Scientist: An isoleucine stands out from a loop on our target, the DUF3060 domain-containing protein from the Telluria group, beside a surface rich in small and acidic residues.

The target sequence is: MAKRLPARPFLLLMLVLGTAQGETRAEGVGPISVDAKTISVGGNGYHRSFPCNGRKLIVEGSDHVITTSGVCSDVEITGAKNQVDVAIAPQGTLDVAGTLHVVRWKSSGEPKQEISGIDNKVTRVR

The starting minibinder, 80 residues in three helices, is: DEEKKELYEFLLEQLEIKKEAFEIIIEKTKNPEVKKIASALLKFAEMIEEYMKNGGGDFEKVKRYLRAFNMSIIFLSKKL

Structure prediction before any mutation:
Amino acid sequence: MAKRLPARPFLLLMLVLGTAQGETRAEGVGPISVDAKTISVGGNGYHRSFPCNGRKLIVEGSDHVITTSGVCSDVEITGAKNQVDVAIAPQGTLDVAGTLHVVRWKSSGEPKQEISGIDNKVTRVR
Amino acid sequence: DEEKKELYEFLLEQLEIKKEAFEIIIEKTKNPEVKKIASALLKFAEMIEEYMKNGGGDFEKVKRYLRAFNMSIIFLSKKL
């Protein structure tokens, strides 16, 4: 490991818990869980499509490219540089936290939005 | 509420340490992408601090913001 910026010790200390897995070769690494109420994508680098079908969509991590079909009840995106295309229930929620996310969302109503962090691009589409 | 106050003081101290690291990265890096991400993280830390100092009443939101902040640090580290 090359001698680098002083910030590396802080990052390593803060991240020790998050990198136990990662031998996925196809599209990304990290946990994906789908049950009756929730679709959860963690880790980094997944390029996936999911039928939301009334579930909550949770995207955590970085460099994910996620599209959905059907309608998600709620959407929560955390991390950096995730790209998410999603339809949200009319009384649902859209919560985006982090940096450099690109979120394209649609709804037949006015979901509650909470967008925090820096340089996120969150755009309502057709 | 004394427990929440003590925790918030500790977390604010940790955020200040991270801000100092980002300022060093911003000053020394020659990579414009790293500079952009580190600058965004500095501002994000400031946003979290402001939320916590103004009686950030919802600890679940504080945890949400810190989780997002930490994931953004991981992203920065991939660019170093």
């Amino acid at each position: 490991m090359a001698k680098r910026l002083p910030a590396r010790p802080f990052l390593l200390l803060m991240l020790v818990l998050g990198t136990a897995q990662g031998e996925t070769r196809a599209e990304g690494v990290g946990p994906i869980s789908v049950d009756a109420k929730t679709i959860s994508v963690g880790g980094n680098g997944y390029h996936r499509s999911f039928p939301c079908n009334g579930r909550k969509l949770i995207v955590e991590g970085s460099d994910h490219v996620i599209t959905t079909s059907g309608v998600c009840s709620d959407v929560e995106i955390t991390g950096a540089k995730n790209q998410v295309d999603v339809a949200i229930a009319p009384q649902g929620t859209l919560d985006v936290a982090g940096t450099l996310h690109v979120v394209r969302w649609k709804s037949s109503g006015e979901p509650k939005q909470e967008i925090s962090g820096i340089d996120n691009k969150v755009t309502r589409v057709r | 509420d004394e427990e929440k106050k003590e925790l918030y003081e500790f977390l604010l101290e940790q955020l200040e340490i991270k801000k100092e690291a980002f300022e060093i990265i911003i000053e020394k890096t020659k990579n414009p992408e790293v500079k952009k991400i580190a600058s965004a993280l500095l501002k994000f830390a400031e946003m979290i601090e402001e939320y916590m100092k103004n009686g950030g009443g919802d600890f679940e939101k504080v945890k949400r913001y810190l989780r997002a902040f930490n994931m953004s640090i991981i992203f920065l580290s991939k660019k170093l």

How do they meet?

Colleague: Every structure and binding effect we discuss is a computational prediction, not a measurement. Binder helix 2 lies against the loop carrying that isoleucine, I118. Helix 3 crosses the strands, where binder K61, R64 and R67 pair with target E114, D95 and E60, respectively.

Scientist: Each variant builds on the best design so far. What does I17→Y/S72→T do, in helices 1 and 3?

Colleague: It is predicted to strengthen binding, and both mutations carry forward. T72 keeps serine's hydrogen bond to target T99, loses the one to the G79 backbone, and nestles against A80 and T99. Its extra methyl may improve the fit. Position 17 has no steady contact before or after, though it could contribute indirectly.

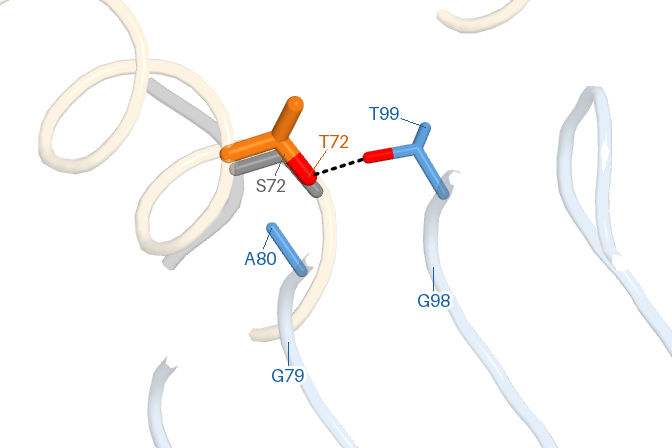
S72→T is shown near target G79, A80 and T99, with the old side chain gray, the new one orange and target residues blue. Only one of the repeated predictions is pictured each time, with dashes for its possible hydrogen bonds; a bond that most other predictions lack is treated as absent in the text.

Scientist: And M71→R/F75→Y/K78→Q, all in helix 3?

Colleague: Predicted binding is weaker. R71 gains a salt bridge to target E60 but gives up methionine's contact with T78. Y75 adds a hydrogen bond to target K81, while Q78 loses the one to target N44. The new polar contacts apparently don't repay the losses.

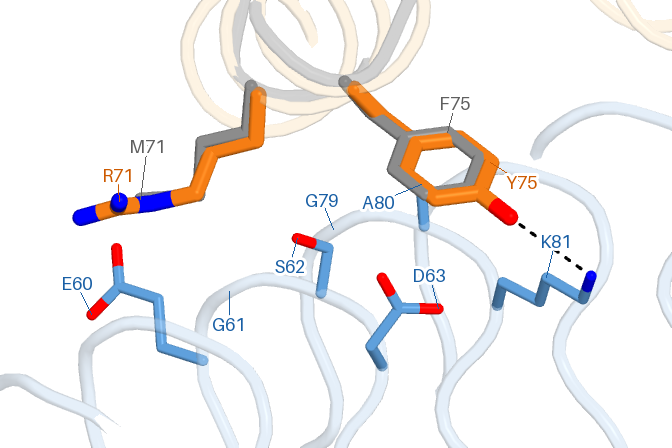
F75→Y and M71→R appear near target E60, D63 and K81, with the old binder laid onto the new pose.

Scientist: What about A40→L in helix 2, together with M71→N/F75→Y?

Colleague: The modelled interface deteriorates. The binder shifts, and position 40 moves from target I118 to L100. N71 only grazes the surface, whereas methionine rests on target T78 and G79. Y75 hydrogen-bonds to target D63 but leaves A80 and K81. Lost nonpolar packing may be the cost.

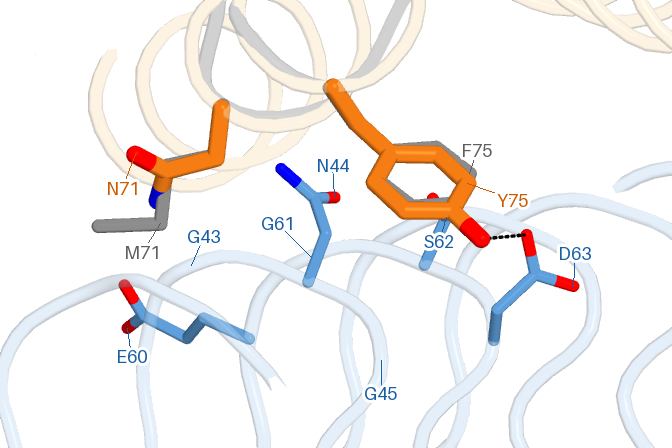
F75→Y and M71→N are drawn with target N44, E60 and D63, the old binder overlaid on the new pose.

Scientist: How does M47→L/K78→A fare?

Colleague: It is predicted to diminish binding. L47 in helix 2 reaches target I118, where methionine only brushes G117, but A78 cannot make lysine's hydrogen bond to target N44. That loss may matter, though the two mutations can't be separated.

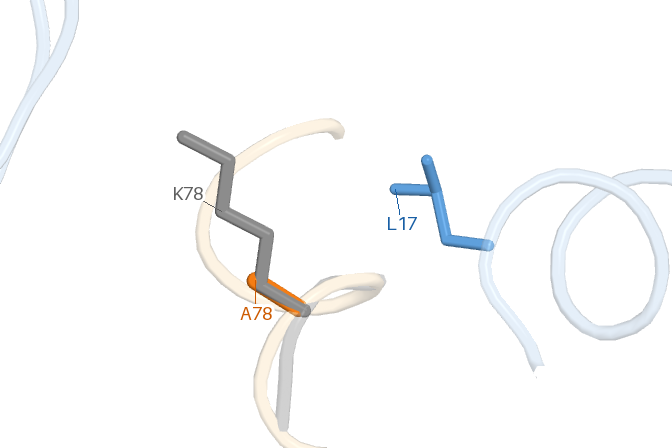
K78→A is shown with target L17, the old binder superimposed on the new pose.

Scientist: And F44→R/A68→N, in helices 2 and 3?

Colleague: Predicted binding is far weaker, and the binder has no reliable placement. In the best design so far, F44 covers target G98, T99, G117 and I118, and A68 sits against target A97. Glycines expose flat backbone that suits a ring, so larger or more polar replacements plausibly disrupt this close fit.

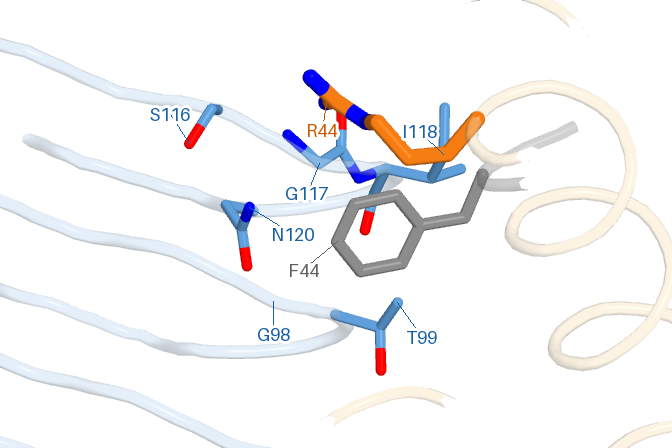
F44→R is shown by target G98, T99, G117 and I118, with the variant laid onto the earlier pose.

Scientist: What happens with K43→F/M71→T?

Colleague: The modelled interface deteriorates sharply. Position 43 moves from target I118 to S116 and G117, and T71 meets target G61 instead of T78 and G79. Binder K36 gains a salt bridge to target D119, but A68 and F44 lose packing, which suggests the shifted helices sit poorly.

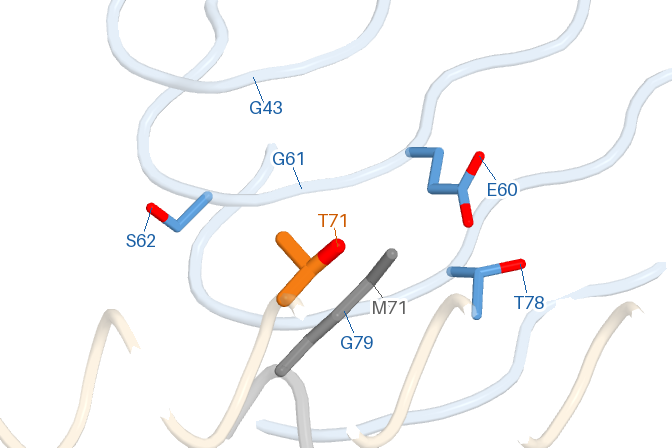
M71→T appears among target E60, G61, T78 and G79.

Scientist: What of F44→M/Y65→L/K78→F?

Colleague: It is predicted to be about neutral and isn't kept. M44 retains only target G98, L65 nearly loses target S116, and F78 leans on target N44 instead of hydrogen-bonding to it. In the shifted pose, binder A40 and M47 find target T99 and G117, perhaps compensating.

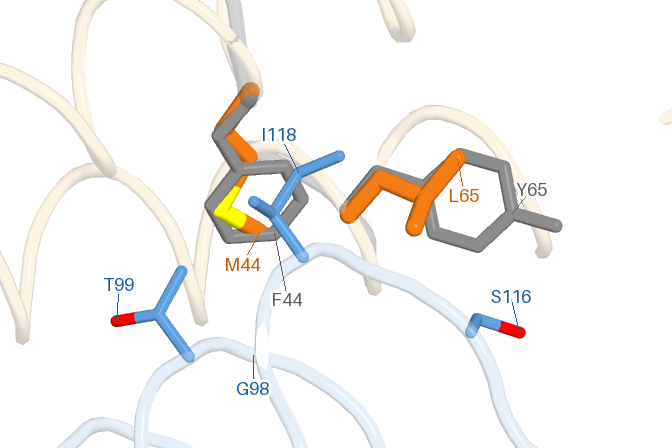
F44→M and Y65→L are shown near target G98 and S116, with the old binder laid onto the new pose.

Scientist: And A68→L/T72→N, a helical turn apart?

Colleague: That pair is predicted to be strongly deleterious, with no dependable pose. Leucine probably crowds the spot where alanine meets target A97, and asparagine lacks the methyl that threonine can offer target A80 and T99. Either could be responsible.

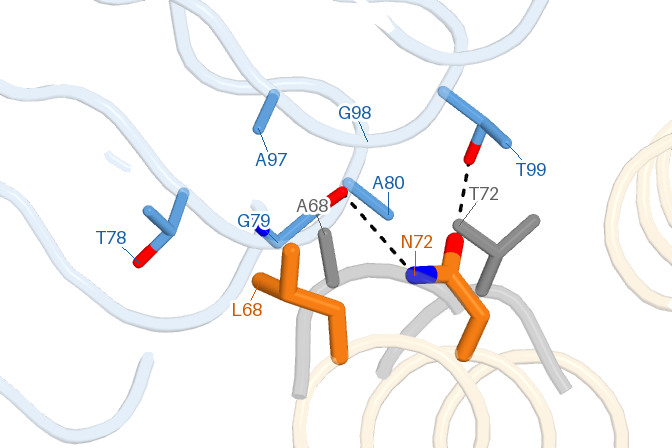
A68→L and T72→N are drawn with target A80, A97 and T99.

Scientist: How about A68→K/M71→G?

Colleague: Predicted binding is much weaker, and no convincing complex emerges. Lysine puts a long, charged chain where alanine faces target A97. Glycine removes the side chain covering target T78 and G79, and may also loosen helix 3.

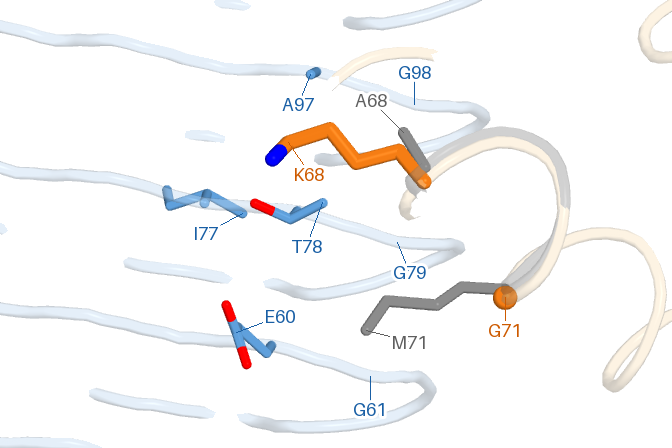
A68→K and M71→G appear near target T78, G79 and A97, the variant overlaid on the earlier pose.

Scientist: What does I37→F/R64→I/F75→W do?

Colleague: It is predicted to weaken binding greatly, leaving the pose uncertain. R64 forms salt bridges with target E76 and D95, and hydrogen bonds with T78 and the I77 and D95 backbones. Isoleucine can do none of that, making it a likely cause. Added bulk at position 37, near target L100, or 75, over target S62, D63, A80 and K81, could also contribute.

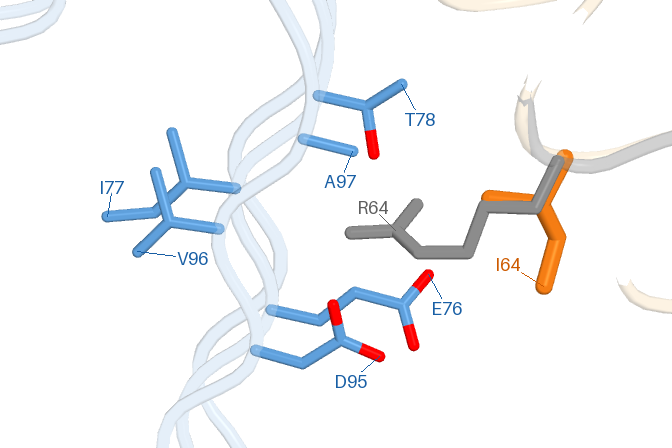
R64→I is shown with target E76, I77, T78 and D95, the variant placed on the earlier pose.

Scientist: And Y65→T/F75→V/K78→S along helix 3?

Colleague: Predicted binding is weaker. As the binder shifts, position 65 trades target S116 for T78, V75 touches only target N44, and S78 has no steady partner. These shorter side chains seem unable to span the same surface.

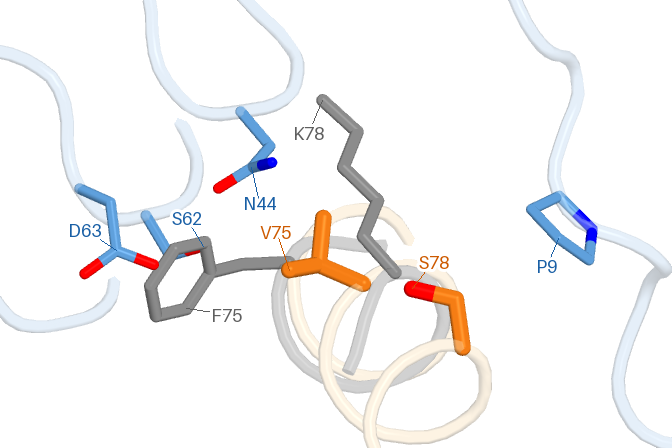
F75→V and K78→S appear by target N44, S62 and D63, with the old binder laid onto the new pose.

Scientist: What about A40→V/A68→H?

Colleague: It is predicted to diminish binding severely, and the placement becomes unreliable. Both alanines touch the target, A40 at I118 and A68 at A97. Histidine may be too bulky for that approach, and valine is less comfortable in a helix.

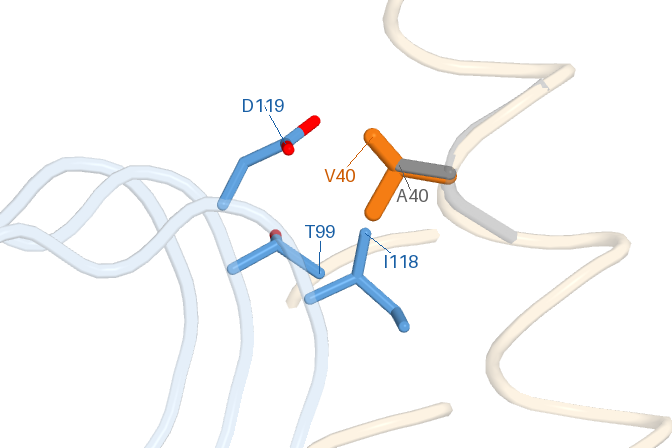
A40→V is drawn near target T99, I118 and D119, the variant superimposed on the earlier pose.

Scientist: And Q14→E/A40→N?

Colleague: Predicted binding is far stronger, so both mutations stay. N40 keeps the contact with target I118 and hydrogen-bonds to T99 and D119, as suits an amide that both donates and accepts. In helix 1, E14 reaches target P9, where glutamine has no steady contact. The pose shifts, pairing binder K36 with target D119 and switching T72's hydrogen bond from target T99 to the G79 backbone. N40 looks the likelier contributor, but it isn't isolated.

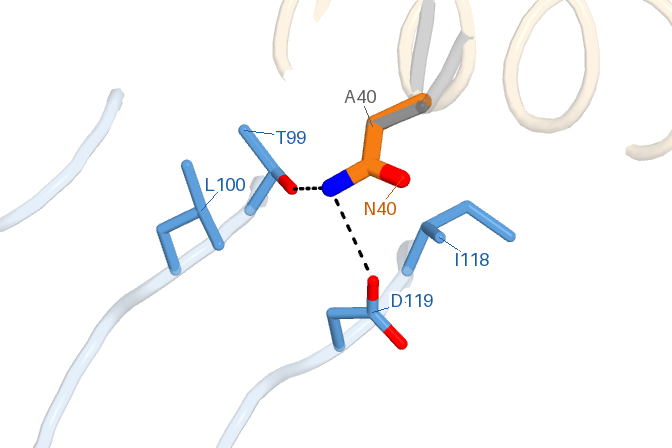
A40→N is shown with target T99, I118 and D119, the old binder overlaid on the new pose.

Scientist: From there, what does F44→W/A68→K do?

Colleague: The modelled interface deteriorates. W44 extends beyond target G98 and G117 to A97 and S116, and K68 forms salt bridges with target D95 and E114. Lysine can therefore fit, but the binder moves and R64 loses its hydrogen bond to the target I77 backbone. The displacement may outweigh the gains.

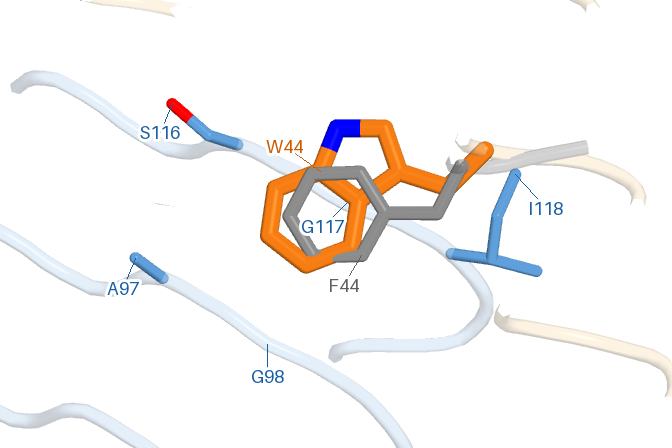
F44→W appears beside target A97, G98, S116 and G117.

Scientist: How about Y8→I/L41→S/Y65→W, one per helix?

Colleague: Predicted binding is essentially unchanged, and the variant is set aside. Position 8 still has no steady partner, S41 just brushes target T99, and position 65 moves from target S116 to A97. New contacts from binder E33 and I37 to target K81 may offset those lost by R64 and A68.

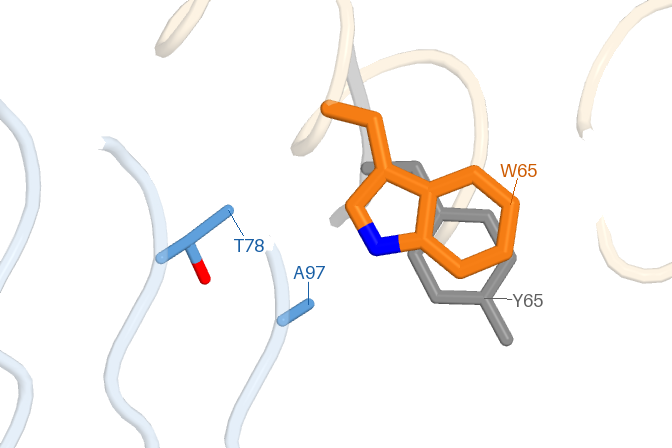
Y65→W is shown near target T78 and A97, with the old binder laid onto the new pose.

Scientist: And M71→N/K79→L?

Colleague: It is predicted to be highly deleterious. L79 removes a positive charge near target K81, which ought to help. However, N71 touches only target G61, giving up E60, T78 and G79, and binder R64 loses hydrogen bonds to target I77 and T78. A short amide seems a poor substitute for methionine.

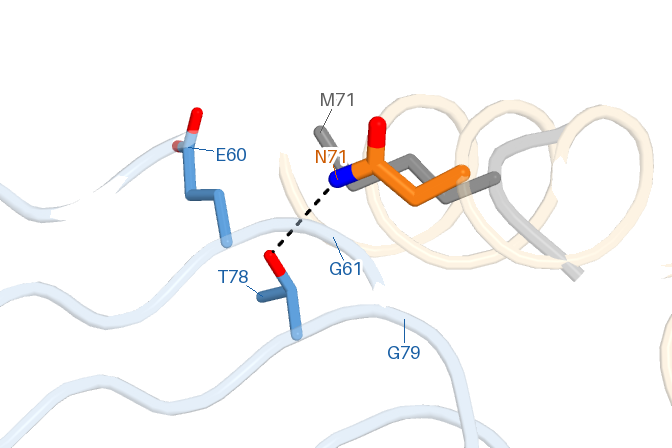
M71→N is drawn with target E60, G61, T78 and G79.

Scientist: What happens with Y65→W/N70→Q/M71→L?

Colleague: It is predicted to boost binding, and all three carry forward. L71 keeps methionine's contacts and adds target G61. W65 rests on target S116, as tyrosine does, and also hydrogen-bonds to it, while the shifted R64 gains target A97. Position 70 has no steady contact either way. Leucine's nonpolar bulk plausibly suits this patch, but credit can't be divided.

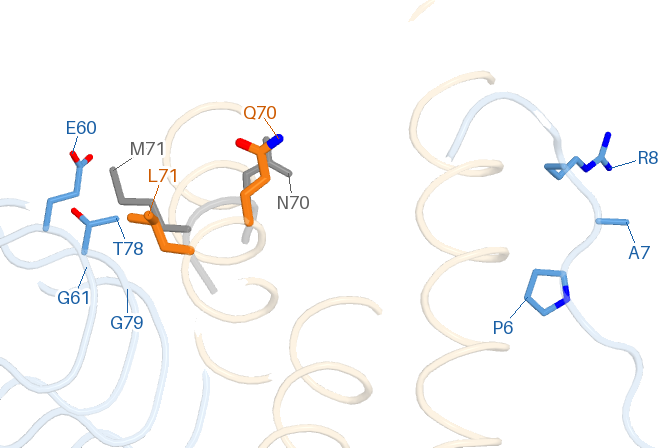
M71→L and N70→Q appear with target P6, E60, G61, T78 and G79.

Scientist: And L11→I/L41→S, in helices 1 and 2?

Colleague: Predicted binding is much weaker. Neither leucine steadily touches the target, and S41 merely grazes target T99, so their contacts don't explain it. Altered packing between the helices may drive the shift that costs R64 its hydrogen bonds to the target backbone. Yet L41→S also occurs in a neutral variant, so it can't simply take the blame.

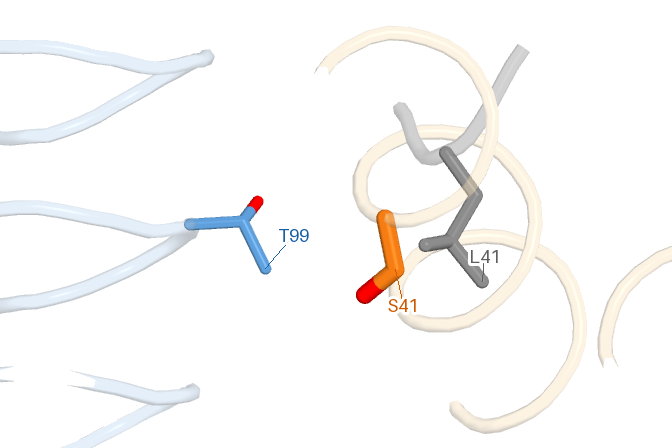
L41→S is shown next to target T99.

Scientist: What about E23→D/I24→V/L71→D?

Colleague: The modelled interface deteriorates greatly. The helix 1 positions make no steady target contact before or after. D71 keeps only target G79, and binder R64 loses its hold on target I77 and T78. Aspartate offers little nonpolar surface and may be repelled by target E60.

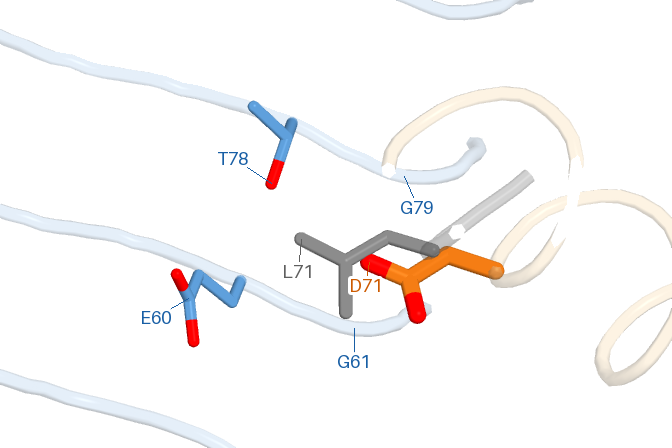
L71→D appears among target E60, G61, T78 and G79.

Scientist: Which design is best overall?

Colleague: The one carrying Q14→E/I17→Y/A40→N/Y65→W/N70→Q/M71→L/S72→T. Its predicted binding is far stronger than the starting design's, and its interface is confidently modelled, with Y17 now touching target P6.

Its sequence is: DEEKKELYEFLLEELEYKKEAFEIIIEKTKNPEVKKIASNLLKFAEMIEEYMKNGGGDFEKVKRWLRAFQLTIIFLSKKL

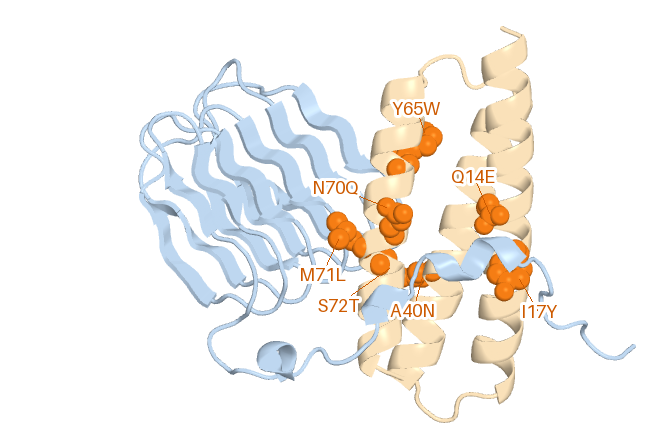
The whole final complex shows the target in pale blue, the binder in pale orange, and side chains that differ from the start as orange spheres.

Scientist: So what does this target want from a binder?

Colleague: The mutations come in groups, so individual preferences are inferences. On helix 3, the predictions favor positive residues facing the target's acids, especially R64, which pairs with target D95 and bonds to the strand backbone. They favor a small alanine at 68 against target A97, a nonpolar leucine or methionine at 71 over target T78 and G79, threonine at 72 and phenylalanine at 75. Tryptophan suits position 65, though that site is more tolerant.

On helix 2, they favor phenylalanine at 44 across target G98 and G117, and asparagine at 40, beside target I118 and bonding to T99 and D119. They argue against enlarging 68, putting glycine or a polar residue at 71, and adding contacts at the expense of R64's hydrogen bonds.